User: What is the target, and where does the binder sit on it?

Target sequence: MDLKAIGEDLGLEESEFLEIVELFLETAEADITRLKQAIDGHDMQTLTEAAHSLKGSAGNLGFTEIYRLSKEIETAAREHTLDSLGPVLDSIETLKGDIQDALNAKTA

Starting binder sequence: SGAVRRALRALIRRVRRQPPPLRLRLARFVLWLLRQEDLSPATKIRIVRALDGVVDDYRRALAEGDEAKLARLLSPEHFRRVDRRVRRQV

Modelled complex:
């Protein structure tokens, strides 16, 4: 994960972008928690809303894979097809972890 | 756009110091604003000022100990109004 390059695409210096990445990771954690709860509770409205929120945040920062996976969850929620979402959510959590690791490496 | 960059940086740092309920709500507006390539610098600054105003209102209510006002400022209804206000600048 090259946070410097992503920030440059947004016209930001690295230090400015890292502060924004911290905000993103916090909002993403909240959205992921909502996704897990919605899947467990079969709550399609919350599932759609949390996926839409994560998709928006990821898209705004250029985290393209998280954007794509979040859109997949949003579509599945609208179609009531929840049985394949575990691996999708696992992939999102892995990608978020990669971003967190990249942030930690820059701030250590 | 140096003025925009400075204003946005100040807003980001201020938002980061707020409690999670306020911070999470305002963070979404900040993340959205970063991608708005077609907005004029003046429009971006007006949006930053509107978001700063939300922090100001919250901090004022906190200093006054007004629990009902704090709850209202963190409500989904309040943030729908913030969103409409922001969108009107576009």
């Amino acid at each position: 994960m090259d946070l410097k390059a992503i920030g440059e695409d947004l016209g930001l210096e690295e230090s400015e972008f890292l502060e924004i990445v911290e905000l993103f990771l916090e909002t993403a954690e909240a959205d992921i928690t909502r996704l897990k709860q919605a899947i467990d509770g079969h709550d399609m409205q919350t599932l759609t809303e949390a996926a839409h929120s994560l998709k928006g945040s990821a898209g705004n920062l250029g985290f393209t894979e998280i954007y794509r996976l979040s859109k997949e969850i949003e579509t599945a929620a609208r179609e009531h097809t929840l049985d394949s979402l575990g691996p999708v959510l696992d992939s999102i959590e892995t990608l978020k972890g990669d971003i967190q690791d990249a942030l930690n490496a820059k701030t250590a | 756009s140096g003025a925009v960059r400075r204003a946005l940086r100040a807003l980001i740092r201020r938002v980061r110091r707020q409690p999670p309920p306020l911070r999470l709500r305002l963070a979404r507006f900040v993340l959205w604003l970063l991608r708005q390539e077609d907005l004029s610098p003046a429009t971006k600054i007006r949006i930053v000022r509107a978001l700063d105003g939300v922090v100001d209102d919250y901090r004022r209510a906190l200093a006054e100990g007004d629990e009902a006002k704090l709850a209202r400022l963190l409500s989904p209804e309040h943030f729908r109004r913030v969103d409409r206000r922001v969108r009107r600048q576009v």

Reply: The target is the phosphotransfer (Hpt) domain of a signal transduction histidine kinase from Desulfoluna. Its site is mostly helical, with a hydrophobic patch (Ile20, Leu23, Phe24, Leu61) bordered by acidic residues such as Glu16, Glu19, Glu22, Glu26 and Asp31. The 90-residue minibinder faces it with helices 1 and 2. All structures and outcomes here are computed predictions, not laboratory measurements.

User: What happens with the binder mutations p.Arg5Tyr and p.Leu24Arg?

Reply: In helix 1, Arg5 forms a salt bridge with target Glu16; in helix 2, Leu24 rests against target Glu26 and Thr27. The pair is predicted to impair binding severely. No reliable pose emerges, so lost charge pairing and disturbed packing are only possible explanations.

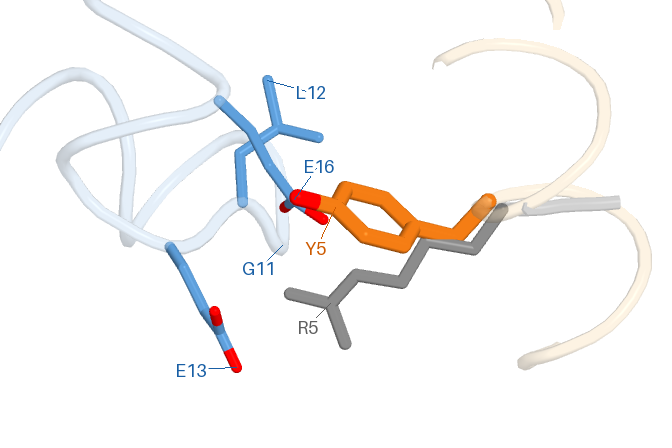
The mutation p.Arg5Tyr is overlaid on the earlier pose near target Glu13 and Glu16, with the old side chain gray, the new one orange and target residues blue. In every panel, a dashed line is a polar contact in that particular model; only those that persist from model to model count as bonds in the text.

User: How about p.Arg16Asn with p.Leu31Gln?

Reply: Arg16, in helix 1, pairs with target Glu19 and Glu22, while Leu31, in helix 2, touches target Leu61. This variant is predicted to impair binding greatly and cannot be placed confidently. Removing a charge and making a hydrophobic contact polar could both contribute.

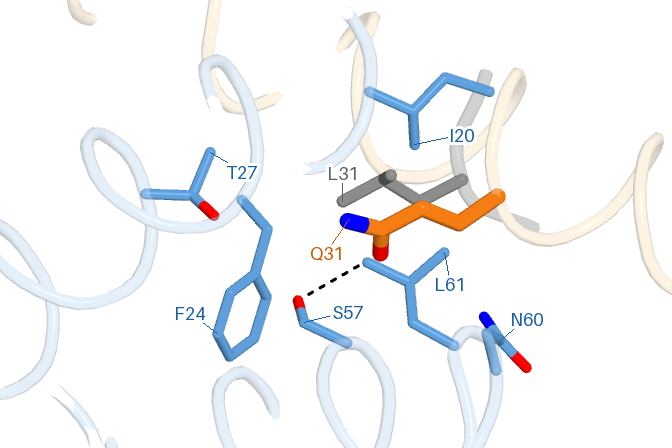
The mutation p.Leu31Gln is shown near target Ile20, Phe24 and Leu61.

User: And p.Arg16Lys alone?

Reply: Besides its salt bridges, Arg16 lies against target Glu19 and Leu23. Lysine here is predicted to impair binding. It keeps target Glu22 and Leu23 but loses Glu19, suggesting that arginine's broader charged group spans the glutamates better.

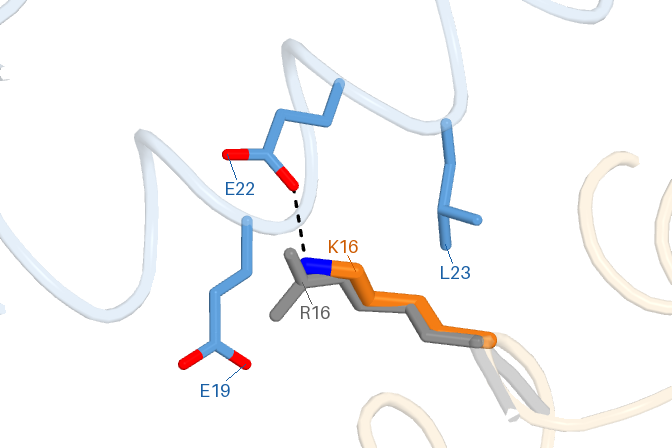
The mutation p.Arg16Lys appears beside target Glu19, Glu22 and Leu23.

User: What do p.Arg14Lys and p.Trp32Phe do?

Reply: Arg14, in helix 1, has no stable target contact, and Trp32, in helix 2, only grazes target Asn60. Together the mutations are predicted to impair binding sharply. The new residues make similarly little contact, but binder Arg16 loses its packing against target Glu19, and binder Arg23 against target Leu23. An indirect shift may be responsible.

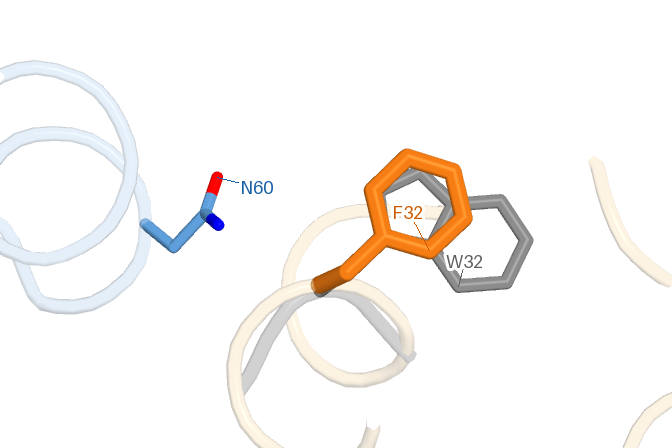
The mutation p.Trp32Phe is drawn with target Asn60.

User: What about p.Leu31Phe with p.Trp32Ala?

Reply: Leu31 contacts target Leu61, and Trp32 skims target Asn60. This variant is predicted to improve binding and replaces the starting sequence as the best design so far. Phe31 reaches target Ile20, Leu23, Phe24, Ser57 and Leu61, Ala32 stays marginal, and binder Leu34 gains target Leu12. The aromatic ring probably fills the hydrophobic patch better, though this pair cannot separate the mutations.

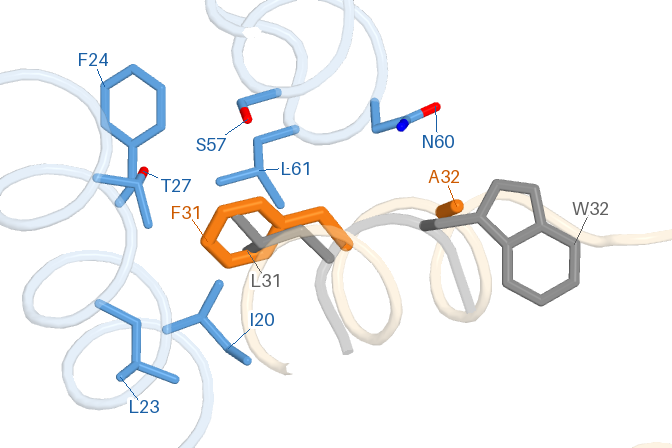
The mutations p.Leu31Phe and p.Trp32Ala are shown with target Ile20, Phe24, Asn60 and Leu61.

User: What follows from p.His78Tyr?

Reply: His78, in helix 5, makes no lasting contact with the target. Predicted binding is essentially unchanged, and the mutation is not kept. Tyrosine makes no lasting contact either, which likely explains the indifference.

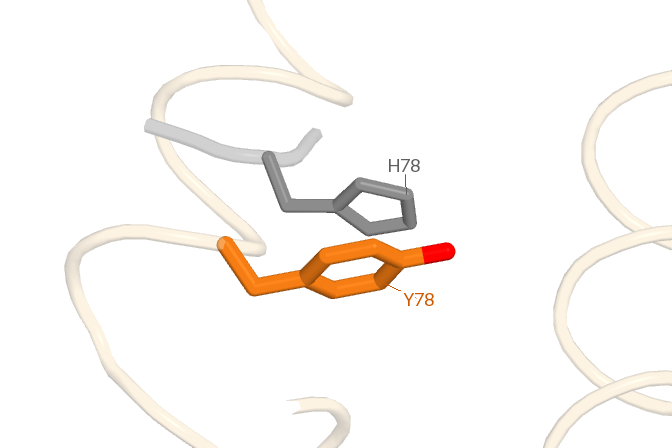
The mutation p.His78Tyr is shown with no target residue near enough to draw.

User: And p.Val30Ile?

Reply: Val30 sits in helix 2 without a steady partner on the target. The mutation is predicted to improve binding and joins the best design so far. Ile30 gains no steady partner, so contacts do not explain this; better packing within the binder is one possibility.

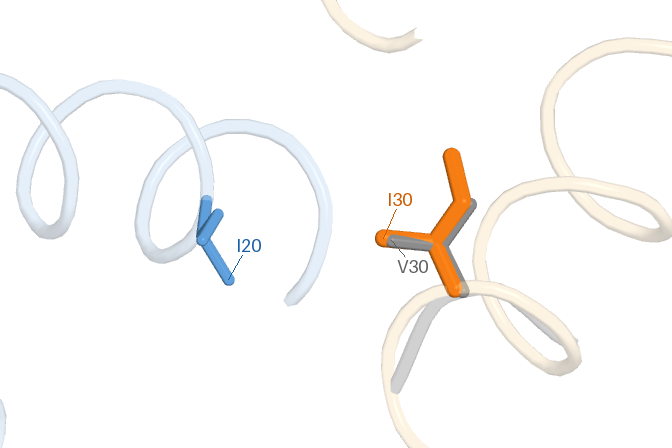
The mutation p.Val30Ile appears with target Ile20.

User: How do p.Arg5Lys and p.Arg16Tyr fare?

Reply: Arg5 now pairs with target Glu13 and Glu16 and hydrogen-bonds to the target's Gly11 backbone; Arg16 pairs with target Glu22 and touches Leu23. The combination is predicted to impair binding heavily. Lys5 keeps only the backbone bond, and Tyr16 lies against target Glu22 and Leu23 without a charge. The missing salt bridges are the likely cost.

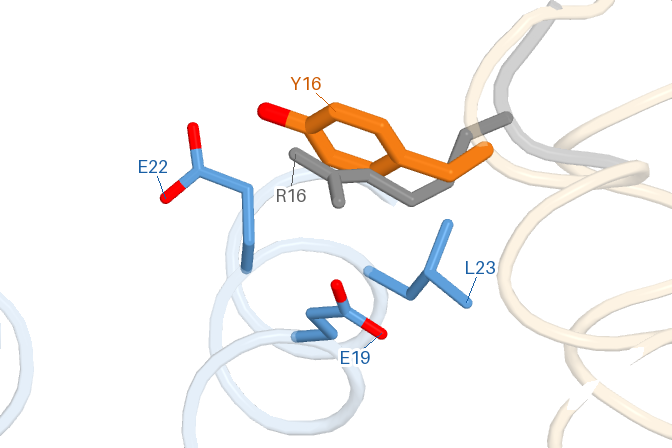
The mutation p.Arg16Tyr is drawn beside target Glu19, Glu22 and Leu23.

User: What about p.Leu24Phe with p.Phe31Leu?

Reply: Leu24 meets target Glu26 and Thr27, while Phe31 covers the hydrophobic patch along with target Thr27 and Ser57. These mutations are predicted to impair binding greatly, leaving no trustworthy pose. Leucine may underfill the patch, and a ring at binder position 24 may crowd the target helix.

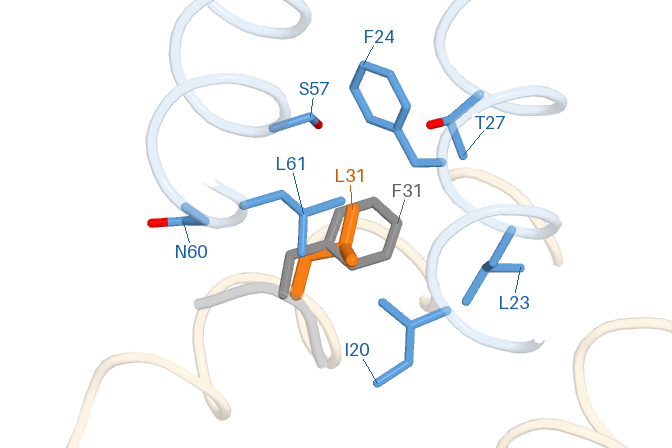
The mutation p.Phe31Leu is shown among target Ile20, Leu23, Phe24 and Leu61.

User: And p.Leu24Tyr with p.Phe31Leu?

Reply: The starting contacts are the same: Leu24 on target Glu26 and Thr27, Phe31 on the patch. This pair too is predicted to impair binding severely, with an uncertain pose. The shared loss of Phe31 is a plausible cause, but both variants also enlarge binder residue 24.

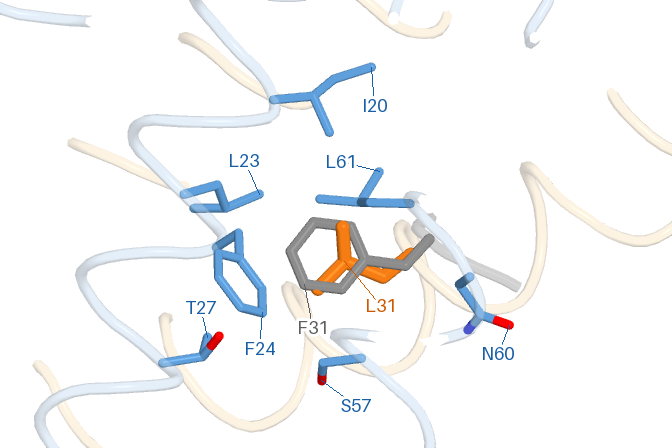
The mutation p.Phe31Leu appears with target Phe24, Thr27, Ser57 and Leu61.

User: What happens with p.Arg28Ser and p.Phe31His?

Reply: Arg28, in helix 2, forms a salt bridge with target Asp31 and a hydrogen bond with target Ser53; Phe31 occupies the patch. Changing both is predicted to impair binding strongly. No dependable pose results. Serine is probably too short to replace arginine, and histidine may be too polar for the patch.

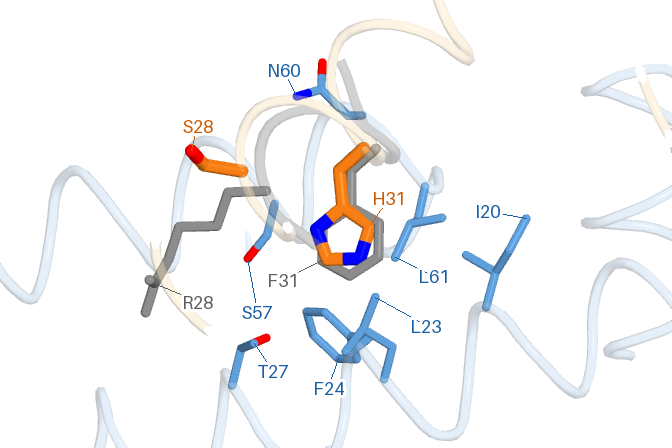
The mutations p.Phe31His and p.Arg28Ser are drawn with target Phe24, Thr27, Ser57 and Leu61.

User: How about p.Phe31Leu with p.Leu70Ala?

Reply: Phe31 spans the patch, whereas Leu70, in helix 4, has no regular target contact. The variant is predicted to impair binding by a wide margin. Leu31 packs only against target Phe24 and Leu61, with a backbone hydrogen bond to target Asn60, and binder Leu34 loses target Leu12. Reduced coverage fits the result, although Ala70 might also loosen the binder's fold.

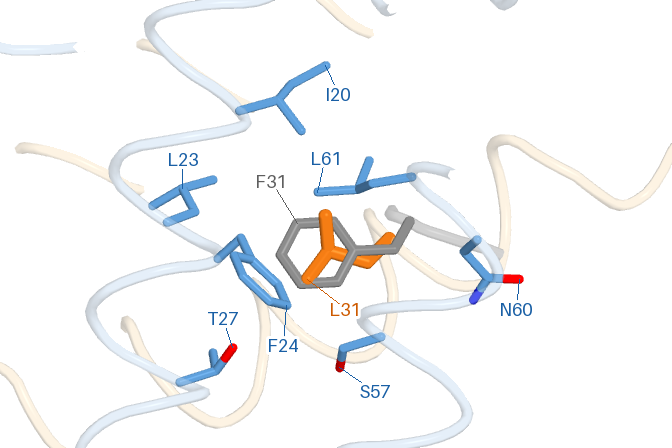
The mutation p.Phe31Leu is shown near target Phe24, Asn60 and Leu61.

User: What do p.Ile12Asn and p.Leu24Pro do?

Reply: Ile12, in helix 1, rests on target Ile20, and Leu24 on target Glu26 and Thr27. Replacing them is predicted to impair binding severely. Asn12 moves to target Leu23, and Pro24 to target Thr27 and Ala30. Despite some new packing elsewhere, binder Arg5 loses its bridge to target Glu13, and binder Arg28 its bonds to target Asp31 and Ser53. Proline may distort helix 2, while asparagine likely suits the hydrophobic surface poorly.

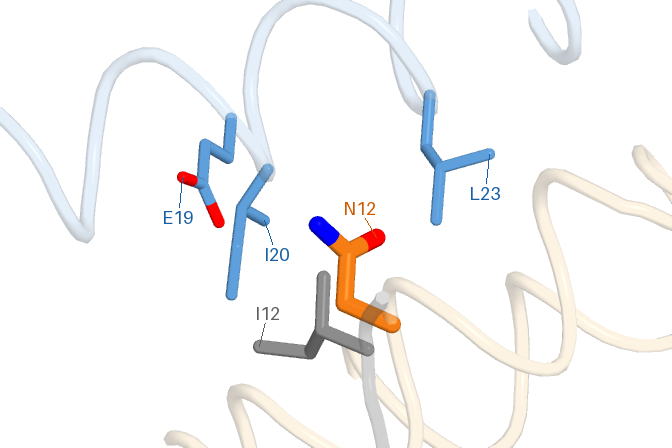
The mutation p.Ile12Asn appears beside target Glu19, Ile20 and Leu23.

User: And p.Leu34Arg?

Reply: Leu34, in helix 2, nestles against target Leu12 and Ile20. By itself, this mutation is predicted to impair binding greatly. The pose becomes unreliable, plausibly because a charge is unwelcome on this nonpolar spot, even on an acidic target.

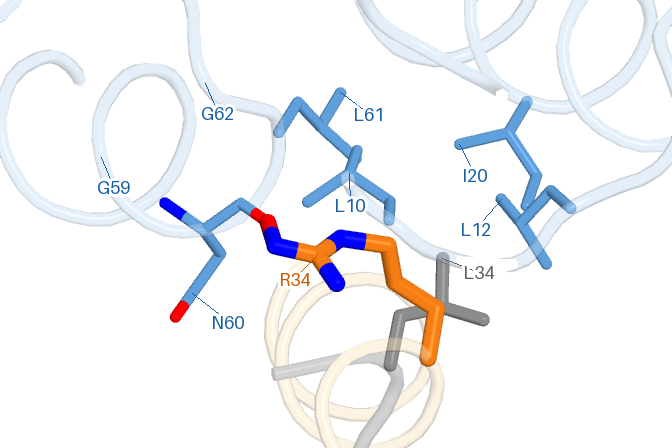
The mutation p.Leu34Arg is drawn among target Leu10, Leu12, Ile20 and Leu61.

User: What about p.Phe29Glu with p.Glu37Arg?

Reply: Neither Phe29, in helix 2, nor Glu37, in a loop, touches the target consistently. The pair is predicted to improve binding, and both enter the best design so far. Glu29 has no steady contact, Arg37 just brushes target Asp9, and binder Arg35 loses a hydrogen bond to the target's Asn60 backbone. These contacts explain little, though a positive charge near Asp9 may help.

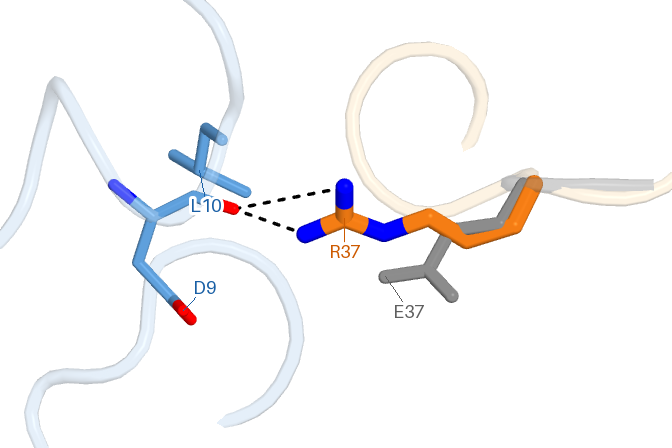
The mutation p.Glu37Arg is shown with target Asp9 and Leu10.

User: How does p.Ala32Trp fare?

Reply: Ala32 scarcely reaches target Asn60. Restoring tryptophan is predicted to leave binding about the same, so alanine stays. Trp32 is equally peripheral, and binder Arg35 and Arg37 gain salt bridges to target Asp9 without evident benefit. This suggests that Phe31 drove the earlier improvement that included Ala32.

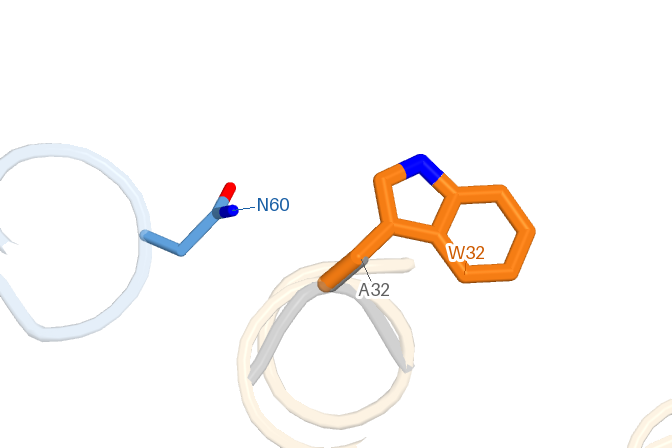
The mutation p.Ala32Trp appears beside target Asn60.

User: What happens with p.Arg23His and p.Leu34Tyr?

Reply: Arg23, in helix 2, lies along target Leu23 and pairs with target Glu26; Leu34 contacts target Leu12 and Ile20. The variant is predicted to impair binding sharply and has no convincing pose. Histidine may forfeit the salt bridge, and tyrosine may be too bulky.

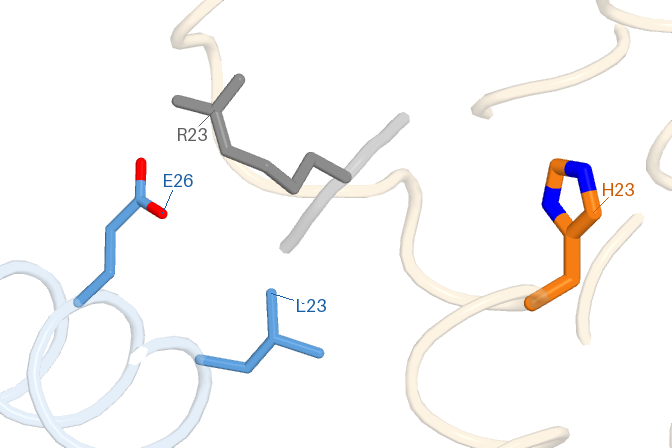
The mutation p.Arg23His is overlaid on the earlier pose near target Leu23 and Glu26.

User: Which design is best overall?

Reply: It carries p.Phe29Glu, p.Val30Ile, p.Leu31Phe, p.Trp32Ala and p.Glu37Arg. Together these are predicted to improve binding greatly over the start, with a confidently modelled interface.

Final sequence: SGAVRRALRALIRRVRRQPPPLRLRLAREIFALLRQRDLSPATKIRIVRALDGVVDDYRRALAEGDEAKLARLLSPEHFRRVDRRVRRQV

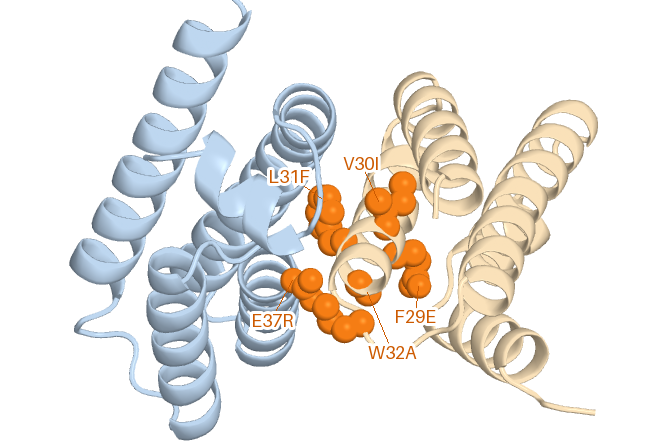
The final complex shows the target in pale blue and the binder in pale orange, with side chains that differ from the start as orange spheres.

User: What does this target want from a binder?

Reply: The predictions favor a hydrophobic center edged with arginines. At the center, binder Phe31 covers target Ile20, Leu23, Phe24 and Leu61. Aliphatic binder residues surround it: Ile12 on target Ile20, Leu34 on target Leu12 and Ile20, Ala27 on target Leu23, and Leu24 on target Glu26 and Thr27.

Around the edge, binder Arg5 pairs with target Glu13 and Glu16, while binder Arg13, Arg16, Arg23 and Arg28 pair with target Glu19, Glu22, Glu26 and Asp31, respectively. The predictions also favor binder Ile30, and Glu29 together with Arg37, despite little direct contact.

The clearest things to avoid in the binder are arginine at position 34 and lysine in place of Arg16. Paired mutations also argue, less directly, against a smaller or more polar residue at 31, aromatics or proline at 24, a polar residue at 12, and removing the arginines that meet the acidic rim.